# Side-chain choices for a minibinder against SdhE

SdhE, from Gammaproteobacteria, is an assembly factor that helps attach FAD to succinate dehydrogenase. The site considered here spans several helices and the loops beside them.

Target sequence: MLSESEFKRIRWACRRGMLELDLMMVPYVEDRFATLSEEDQHRFVRLLECEDTELFKWFLGKDSPEDPEHALIVNDIISYAKSK

Starting minibinder, 94 residues: SERERARRFVRRTARRLRRGARRARGALARRFRRLLAELRRIAVANGLFPDDDPVWNAEDEPDPDFNRDLDLMADDLADMIRRFGEYLRRLGAQ

The two are predicted to dock like this:
């Protein structure tokens, strides 16, 4: 179960040097992350270790992640962004 | 700073819009140019760049990762500009 402190750390980590990433990831964390399975939450946290330029390419569809674990959560973030 | 982040967003987004406008044809090229005009209005209105800044017309460097469906790219950038406008309005409201 996520504490408020843990949630704040994750939200802060979503704030990247590229505002484009924040505009997609911060709403996802605020609205959807808490409803994810523990497994999917771990996938998201691991995704945050990736470089901004990699994340940007994936979110704008320039490339797909090689790691299937990244691909699962990247696709979920994109789907959530489009639904809003 | 938030201003510096916003300025970087504008530079990157304007670059992609200029490249899209050059590679696209017809209505799609006009859409990229219209989106660039919209970004320019937002940026100028918020004091991020002057209306005559080179960012709006700069000669582009090669982009080795610019290899995408231009229609999908235009859709994505339109959404990002809309979100950016909303973000700036929220900052101004605080």

The site includes target Arg15 through Pro27, target Phe56 through Lys62, and target Ile78 through Lys84. Below, residues belong to the binder unless marked as the target's. All structures and effects are computational: a model's prediction, not an assay, decides each outcome.

Each round is compared with the running best, initially the starting design, and substitutions carry forward only where stated.

## The helical arginines and the loop

Round 1. What does Arg12Met, in helix 1, do?

Result: The variant is predicted to bind more weakly. Arg12 lies against target Met18 and forms a salt bridge with target Glu20. Methionine cannot form that bridge and may offer nothing in its place, but the complex is too uncertain to show its contacts.

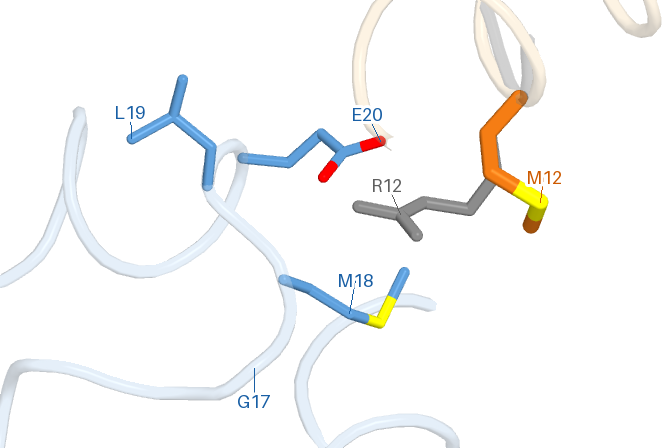
Arg12Met laid onto the earlier pose near target Met18 and Glu20, with the old side chain gray, the new one orange and target residues blue. Dashes in these pictures mark polar contacts in a single prediction; the text goes by what most predictions agree on, which may be fewer bonds.

Round 2. How does Arg83Ile, in helix 3, fare?

Result: It is a predicted loss. Arg83 touches target Leu23 and Ala81 and hydrogen-bonds to the latter's backbone. The variant cannot be placed reliably, so it is only an inference that isoleucine lacks the reach and polar tip needed here.

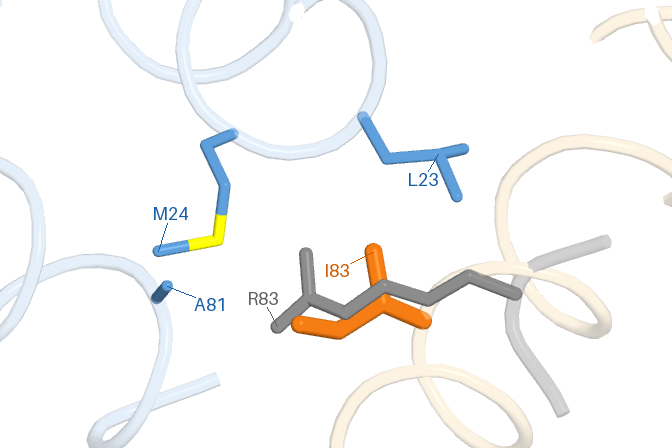
Arg83Ile beside target Leu23, Met24 and Ala81.

Round 3. What follows from Asp63Glu, in the loop?

Result: This is a far poorer predicted binder. Asp63 has no consistent target contact, and the variant has no dependable binding geometry. The contacts do not explain the loss, though the extra methylene might disturb the loop's shape.

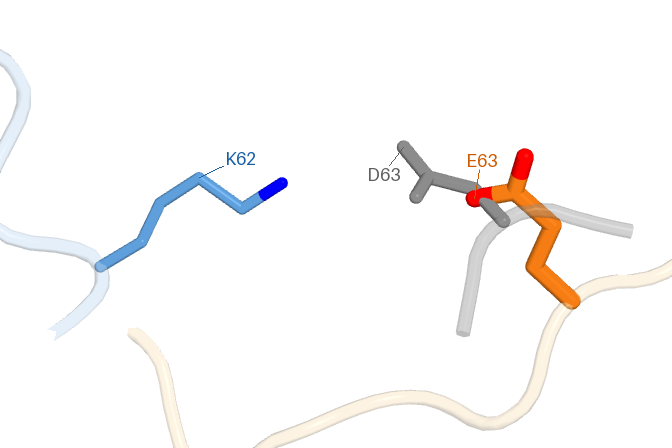
Asp63Glu laid onto the earlier pose near target Lys62.

Round 4. What happens with Arg16Ile in helix 1 and Tyr87Arg in helix 3?

Result: The pair is expected to reduce affinity greatly. Arg16 rests on target Phe56, near the like charge of target Lys62, while Tyr87 covers target Leu19 and Leu23. No trustworthy pose emerges for the variant, and neither substitution can be blamed alone.

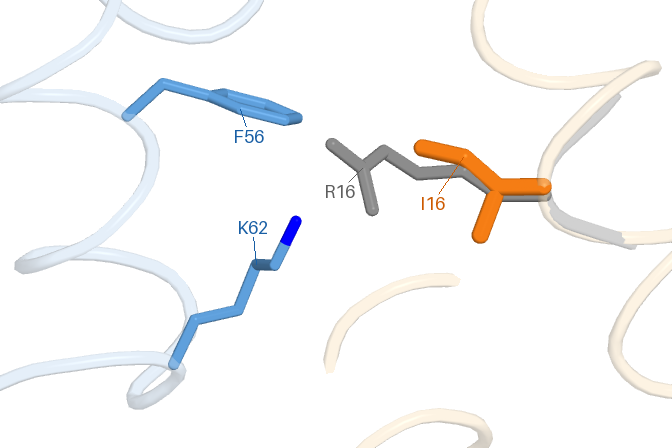
Arg16Ile laid onto the earlier pose near target Phe56 and Lys62.

## Along helix 3

Round 5. How does Asp76Ile change the design?

Result: It is predicted to bind far more tightly and becomes the running best. Asp76 touches target Leu60, whereas Ile76 reaches target Met24 as well. The likely benefit is removing a charge from a nonpolar patch, where a carboxylate sheds water without finding a partner.

Asp75 and Asp79 now meet target Lys82 and Ala81, respectively, and Arg16 reaches target Leu60. Some contacts lapse, including Arg83's hydrogen bond to target Ala81.

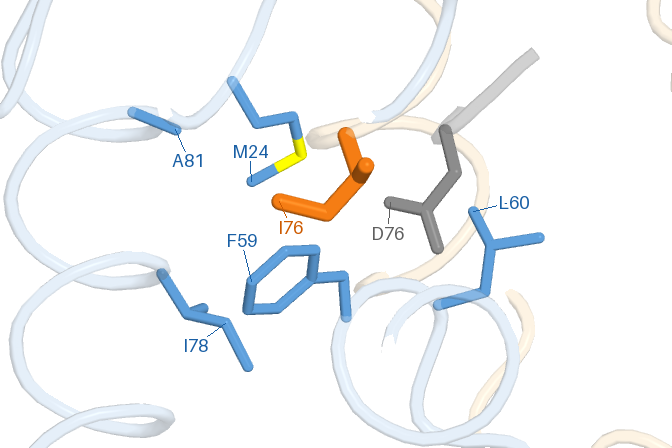
Asp76Ile among target Met24, Phe59, Leu60 and Ile78.

Round 6. What is the effect of Arg82Val?

Result: The predicted loss is large. Arg82 hydrogen-bonds to the backbone of target Lys84, while valine makes no lasting contact. Ile76 also loses target Met24, and Arg83 now lies against the positively charged target Lys84. The missing bond and this rearrangement may both contribute.

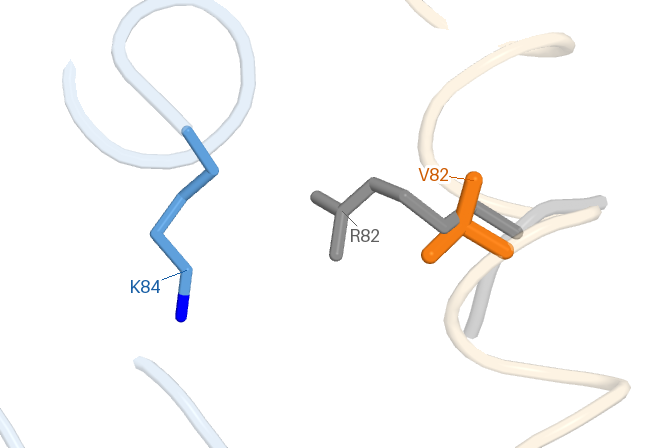
Arg82Val beside target Lys84.

Round 7. What does Asp79Ile do?

Result: It is expected to enhance affinity, and it joins Ile76 in the running best. Asp79 touches only target Ala81, while isoleucine also lies along target Lys82. A nonpolar side chain plausibly suits alanine's methyl group and lysine's hydrocarbon stem. Asp75 gains a salt bridge with target Lys82, and Arg83 a hydrogen bond to the backbone of target Leu23.

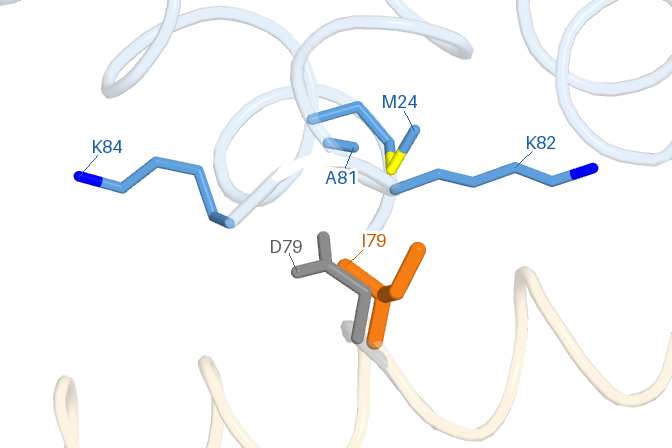
Asp79Ile near target Met24, Ala81 and Lys82.

Round 8. How does Tyr87Arg fare alone?

Result: Predicted binding is about the same. Both side chains rest on target Leu19, so arginine's stem apparently stands in for the ring. This casts suspicion on Arg16Ile in round 4, although the surrounding design has changed since then.

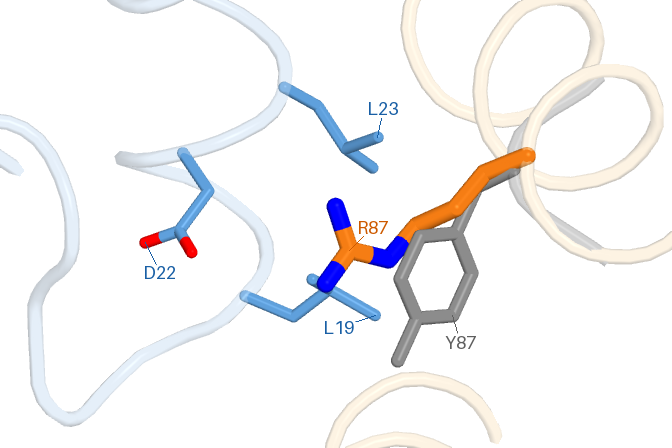
Tyr87Arg near target Leu19, Asp22 and Leu23.

Round 9. What comes of combining Arg82Tyr and Arg83Tyr?

Result: The variant is a poorer predicted binder. Arg82 by now only grazes target Ala81 and Lys84, and Tyr82 finds no regular partner. Tyr83 keeps contact with target Leu23 and Pro27 but loses target Ala81 and the backbone hydrogen bond. A new salt bridge from Arg90 to target Glu30 seems not to compensate, and the two substitutions' shares are unknown.

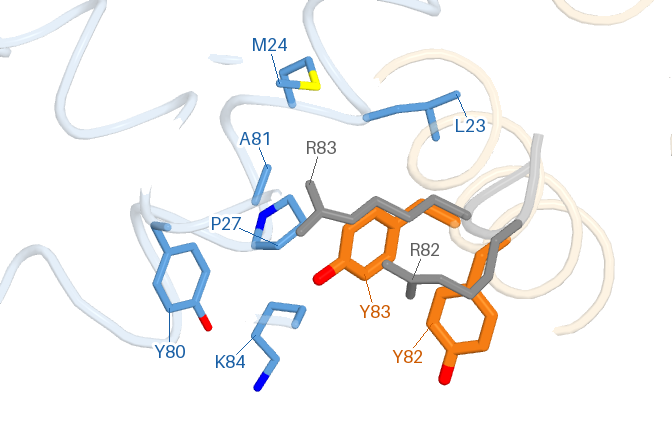
Arg82Tyr and Arg83Tyr near target Leu23, Pro27, Ala81 and Lys84.

## Around target Leu60 and Lys62

Round 10. What happens with Arg16Leu in helix 1 and Arg68Tyr in the loop?

Result: Together they give a predicted gain, and both enter the running best. Leu16 keeps target Leu60, gives up target Phe56 and removes a positive charge near target Lys62. Where Arg68 has no stable contact, Tyr68 lies against target Leu60 and Lys62.

Asp69 gains a backbone hydrogen bond with target Gly61, which Leu72 now touches, while Asn67 loses its bond to target Leu60 and its packing against target Lys62. Less repulsion, better packing or both could be responsible.

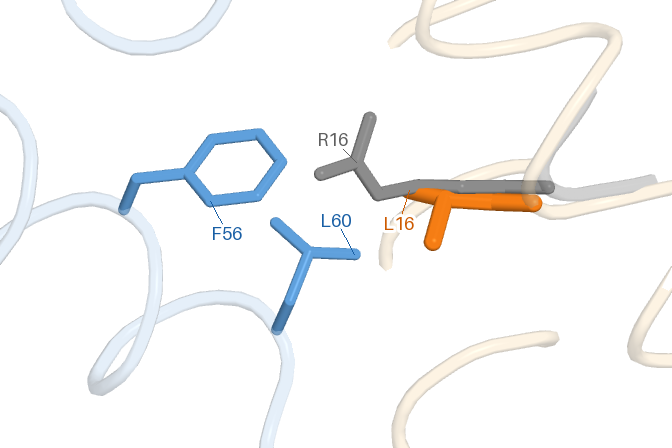
Arg16Leu beside target Phe56 and Leu60.

## The C-terminal part of helix 3

Round 11. What does the charge reversal Glu86Arg do?

Result: Expected affinity is essentially unchanged. Neither side chain engages the target, which probably explains the tolerance. Leu16 loses contact with target Leu60 at no evident cost.

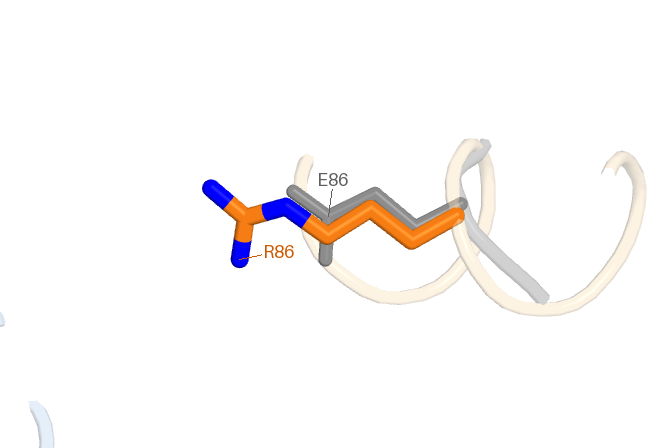
Glu86Arg, with no target residue close enough to draw.

Round 12. How does Phe84Leu compare?

Result: It is predicted to bind about as tightly. Phe84 sits against target Leu19, while leucine only brushes target Leu19 and Leu23, and Leu16 again leaves target Leu60. The ring's contact appears dispensable.

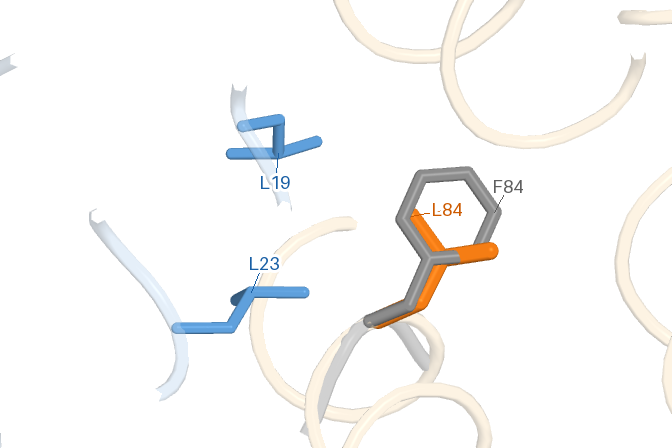
Phe84Leu beside target Leu19 and Leu23.

## Across both helices and the loop

Round 13. What follows from Phe9Gln in helix 1 with Ile76Ser in helix 3?

Result: There is no clear predicted change. Gln9 keeps target Leu19 and Glu20 but loses target Leu23. Ser76 trades isoleucine's contacts with target Met24, Phe59, Leu60 and Ile78 for a hydrogen bond to the backbone of target Phe59. Leu16, Leu72 and Met73 gain packing, which may compensate. Round 5 may therefore owe more to removing aspartate than to adding isoleucine.

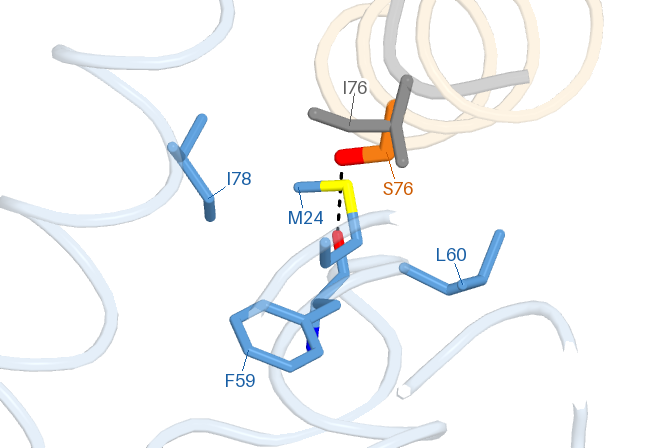
Ile76Ser among target Met24, Phe59, Leu60 and Ile78.

Round 14. What do Asp65His in the loop and Leu77Lys in helix 3 do together?

Result: The design is predicted to bind far more weakly. Asp65's backbone hydrogen bond to target Lys62 and Leu77's contact with target Leu60 vanish, and neither replacement holds a contact. The binder shifts, with Leu16 leaving target Leu60 and Ile76 leaving target Phe59. Putting a charge in a nonpolar position is a plausible cause, but it is not tested alone.

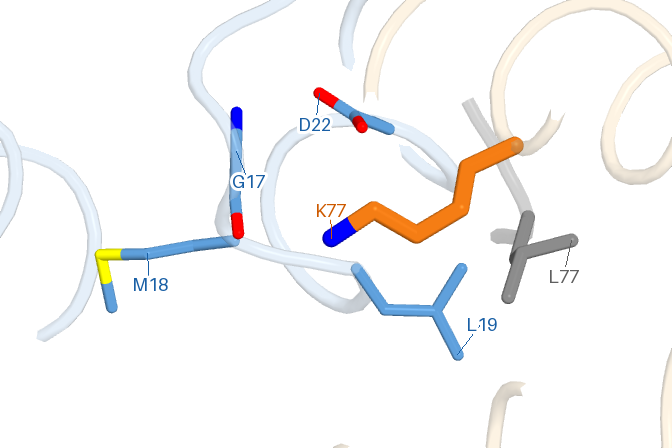
Leu77Lys, with the old binder laid onto the new pose, near target Met18, Leu19 and Asp22.

Round 15. How do Arg12Tyr in helix 1 and Ile79Tyr in helix 3 fare?

Result: Modelled affinity stays about level. Tyr12 exchanges target Met18 and the salt bridge with target Glu20 for contact with target Phe56. Tyr79 keeps target Ala81 and swaps target Lys82 for target Met24 and Lys84. Among other changes, Asp75 loses its salt bridge and Arg82 regains its hydrogen bond. New ring contacts may offset the lost charge pairs.

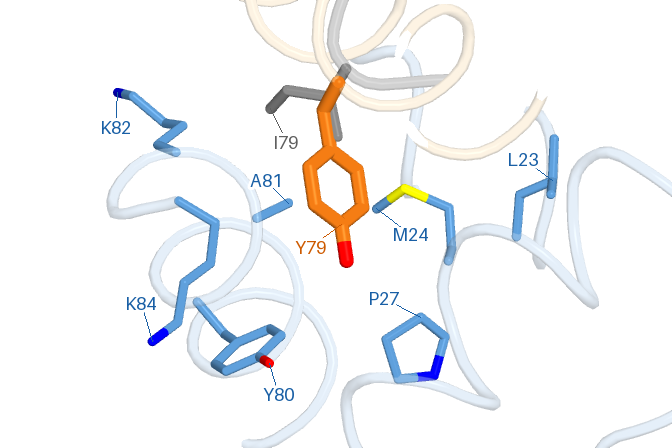
Ile79Tyr near target Met24, Ala81, Lys82 and Lys84.

Round 16. What is the effect of Asp65Tyr, in the loop?

Result: This is a comparable predicted binder. The hydrogen bond to target Lys62 survives, presumably because it uses the binder's backbone, though Leu16 slips off target Leu60. Such tolerance points toward Leu77Lys in round 14, without clearing histidine.

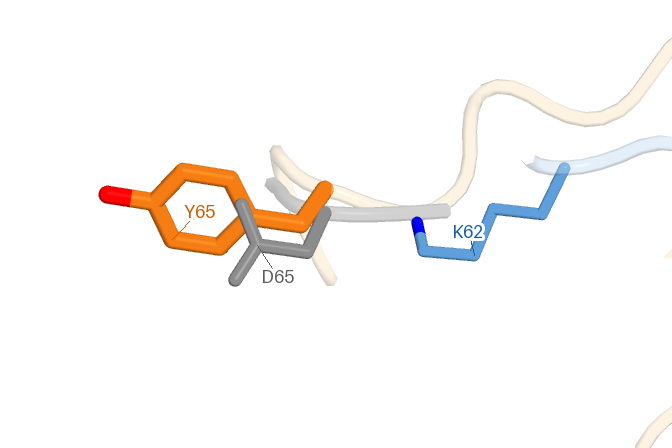
Asp65Tyr beside target Lys62.

Round 17. What does Leu16Phe, in helix 1, do?

Result: Predicted binding holds about steady. The ring meets target Phe56 instead of target Leu60, which gains Met73 as a neighbor and loses Ile76. One nonpolar contact seems to replace another.

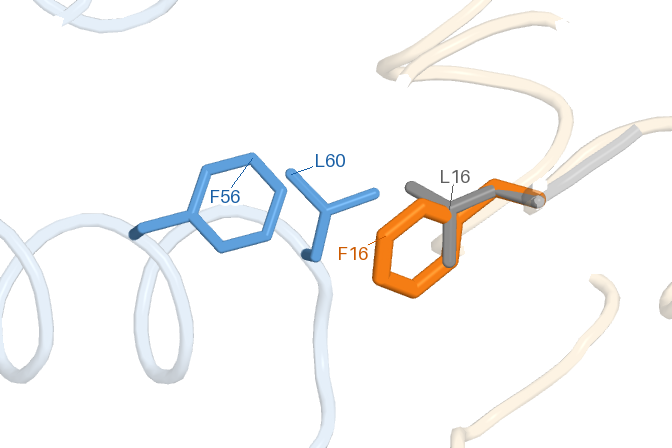
Leu16Phe beside target Phe56 and Leu60.

Round 18. What happens with Phe84Lys and Tyr87Leu, both in helix 3?

Result: Neither a gain nor a loss is predicted. Lys84 keeps phenylalanine's contact with target Leu19, probably through its stem. Leu87 leaves target Leu19 and only skims target Leu23. Met80 picks up target Leu23, while Leu16 loses target Leu60.

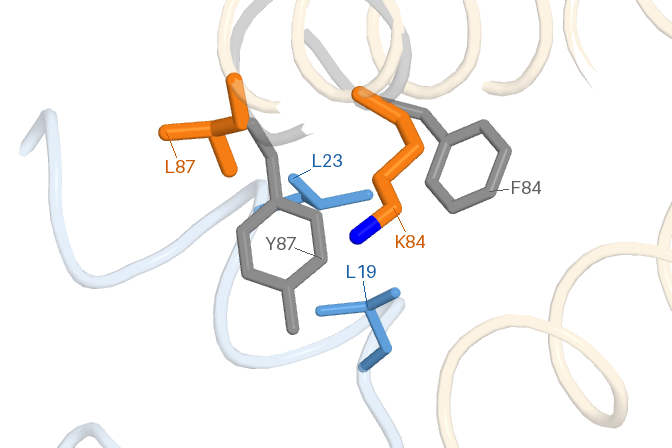
Phe84Lys and Tyr87Leu beside target Leu19 and Leu23.

## The whole interface

The overall best is the design from round 10, carrying Arg16Leu, Arg68Tyr, Asp76Ile and Asp79Ile. It is predicted to bind far more tightly than the start, and its interface is modelled with confidence.

Final sequence: SERERARRFVRRTARLLRRGARRARGALARRFRRLLAELRRIAVANGLFPDDDPVWNAEDEPDPDFNYDLDLMADILAIMIRRFGEYLRRLGAQ

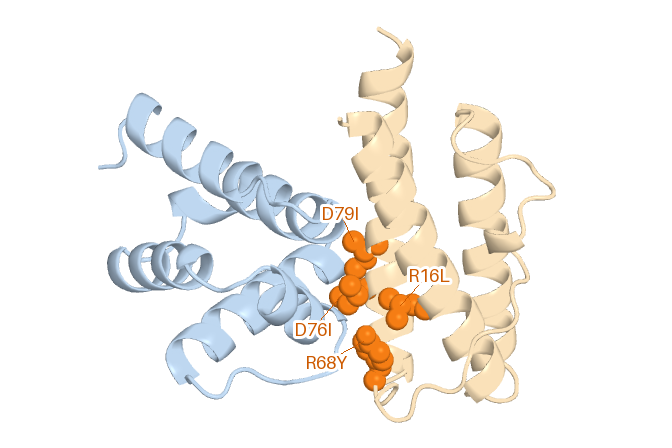
The final complex, with the target pale blue, the binder pale orange and side chains that differ from the start as orange spheres.

The predictions favor an uncharged face on helix 3, formed by Ile76, Leu77, Ile79 and Met80, against target Met24, Leu60 and Ala81. Isoleucine beats aspartate at 76 and 79, though Ser76 and Tyr79 are each tolerated in paired substitutions. Leu16 and Tyr68 are favored together around target Leu60. Arginine is preferred at 82 and 83, where it can reach the target's backbone.

On helix 1, Glu2, Arg5 and Arg12 pair with target Arg15, Asp22 and Glu20, respectively. Of these, only position 12 is varied, and it appears to need either its salt bridge or compensating contacts. Positions 84, 86 and 87 accept quite different side chains, and 65 accepts tyrosine.

The predictions argue against aspartate on the nonpolar face, short branched side chains at 82 or 83, methionine at 12, and the pairs His65 with Lys77 and Ile16 with Arg87. They also favor keeping Asp63 over glutamate, even though it has no steady contact with the target.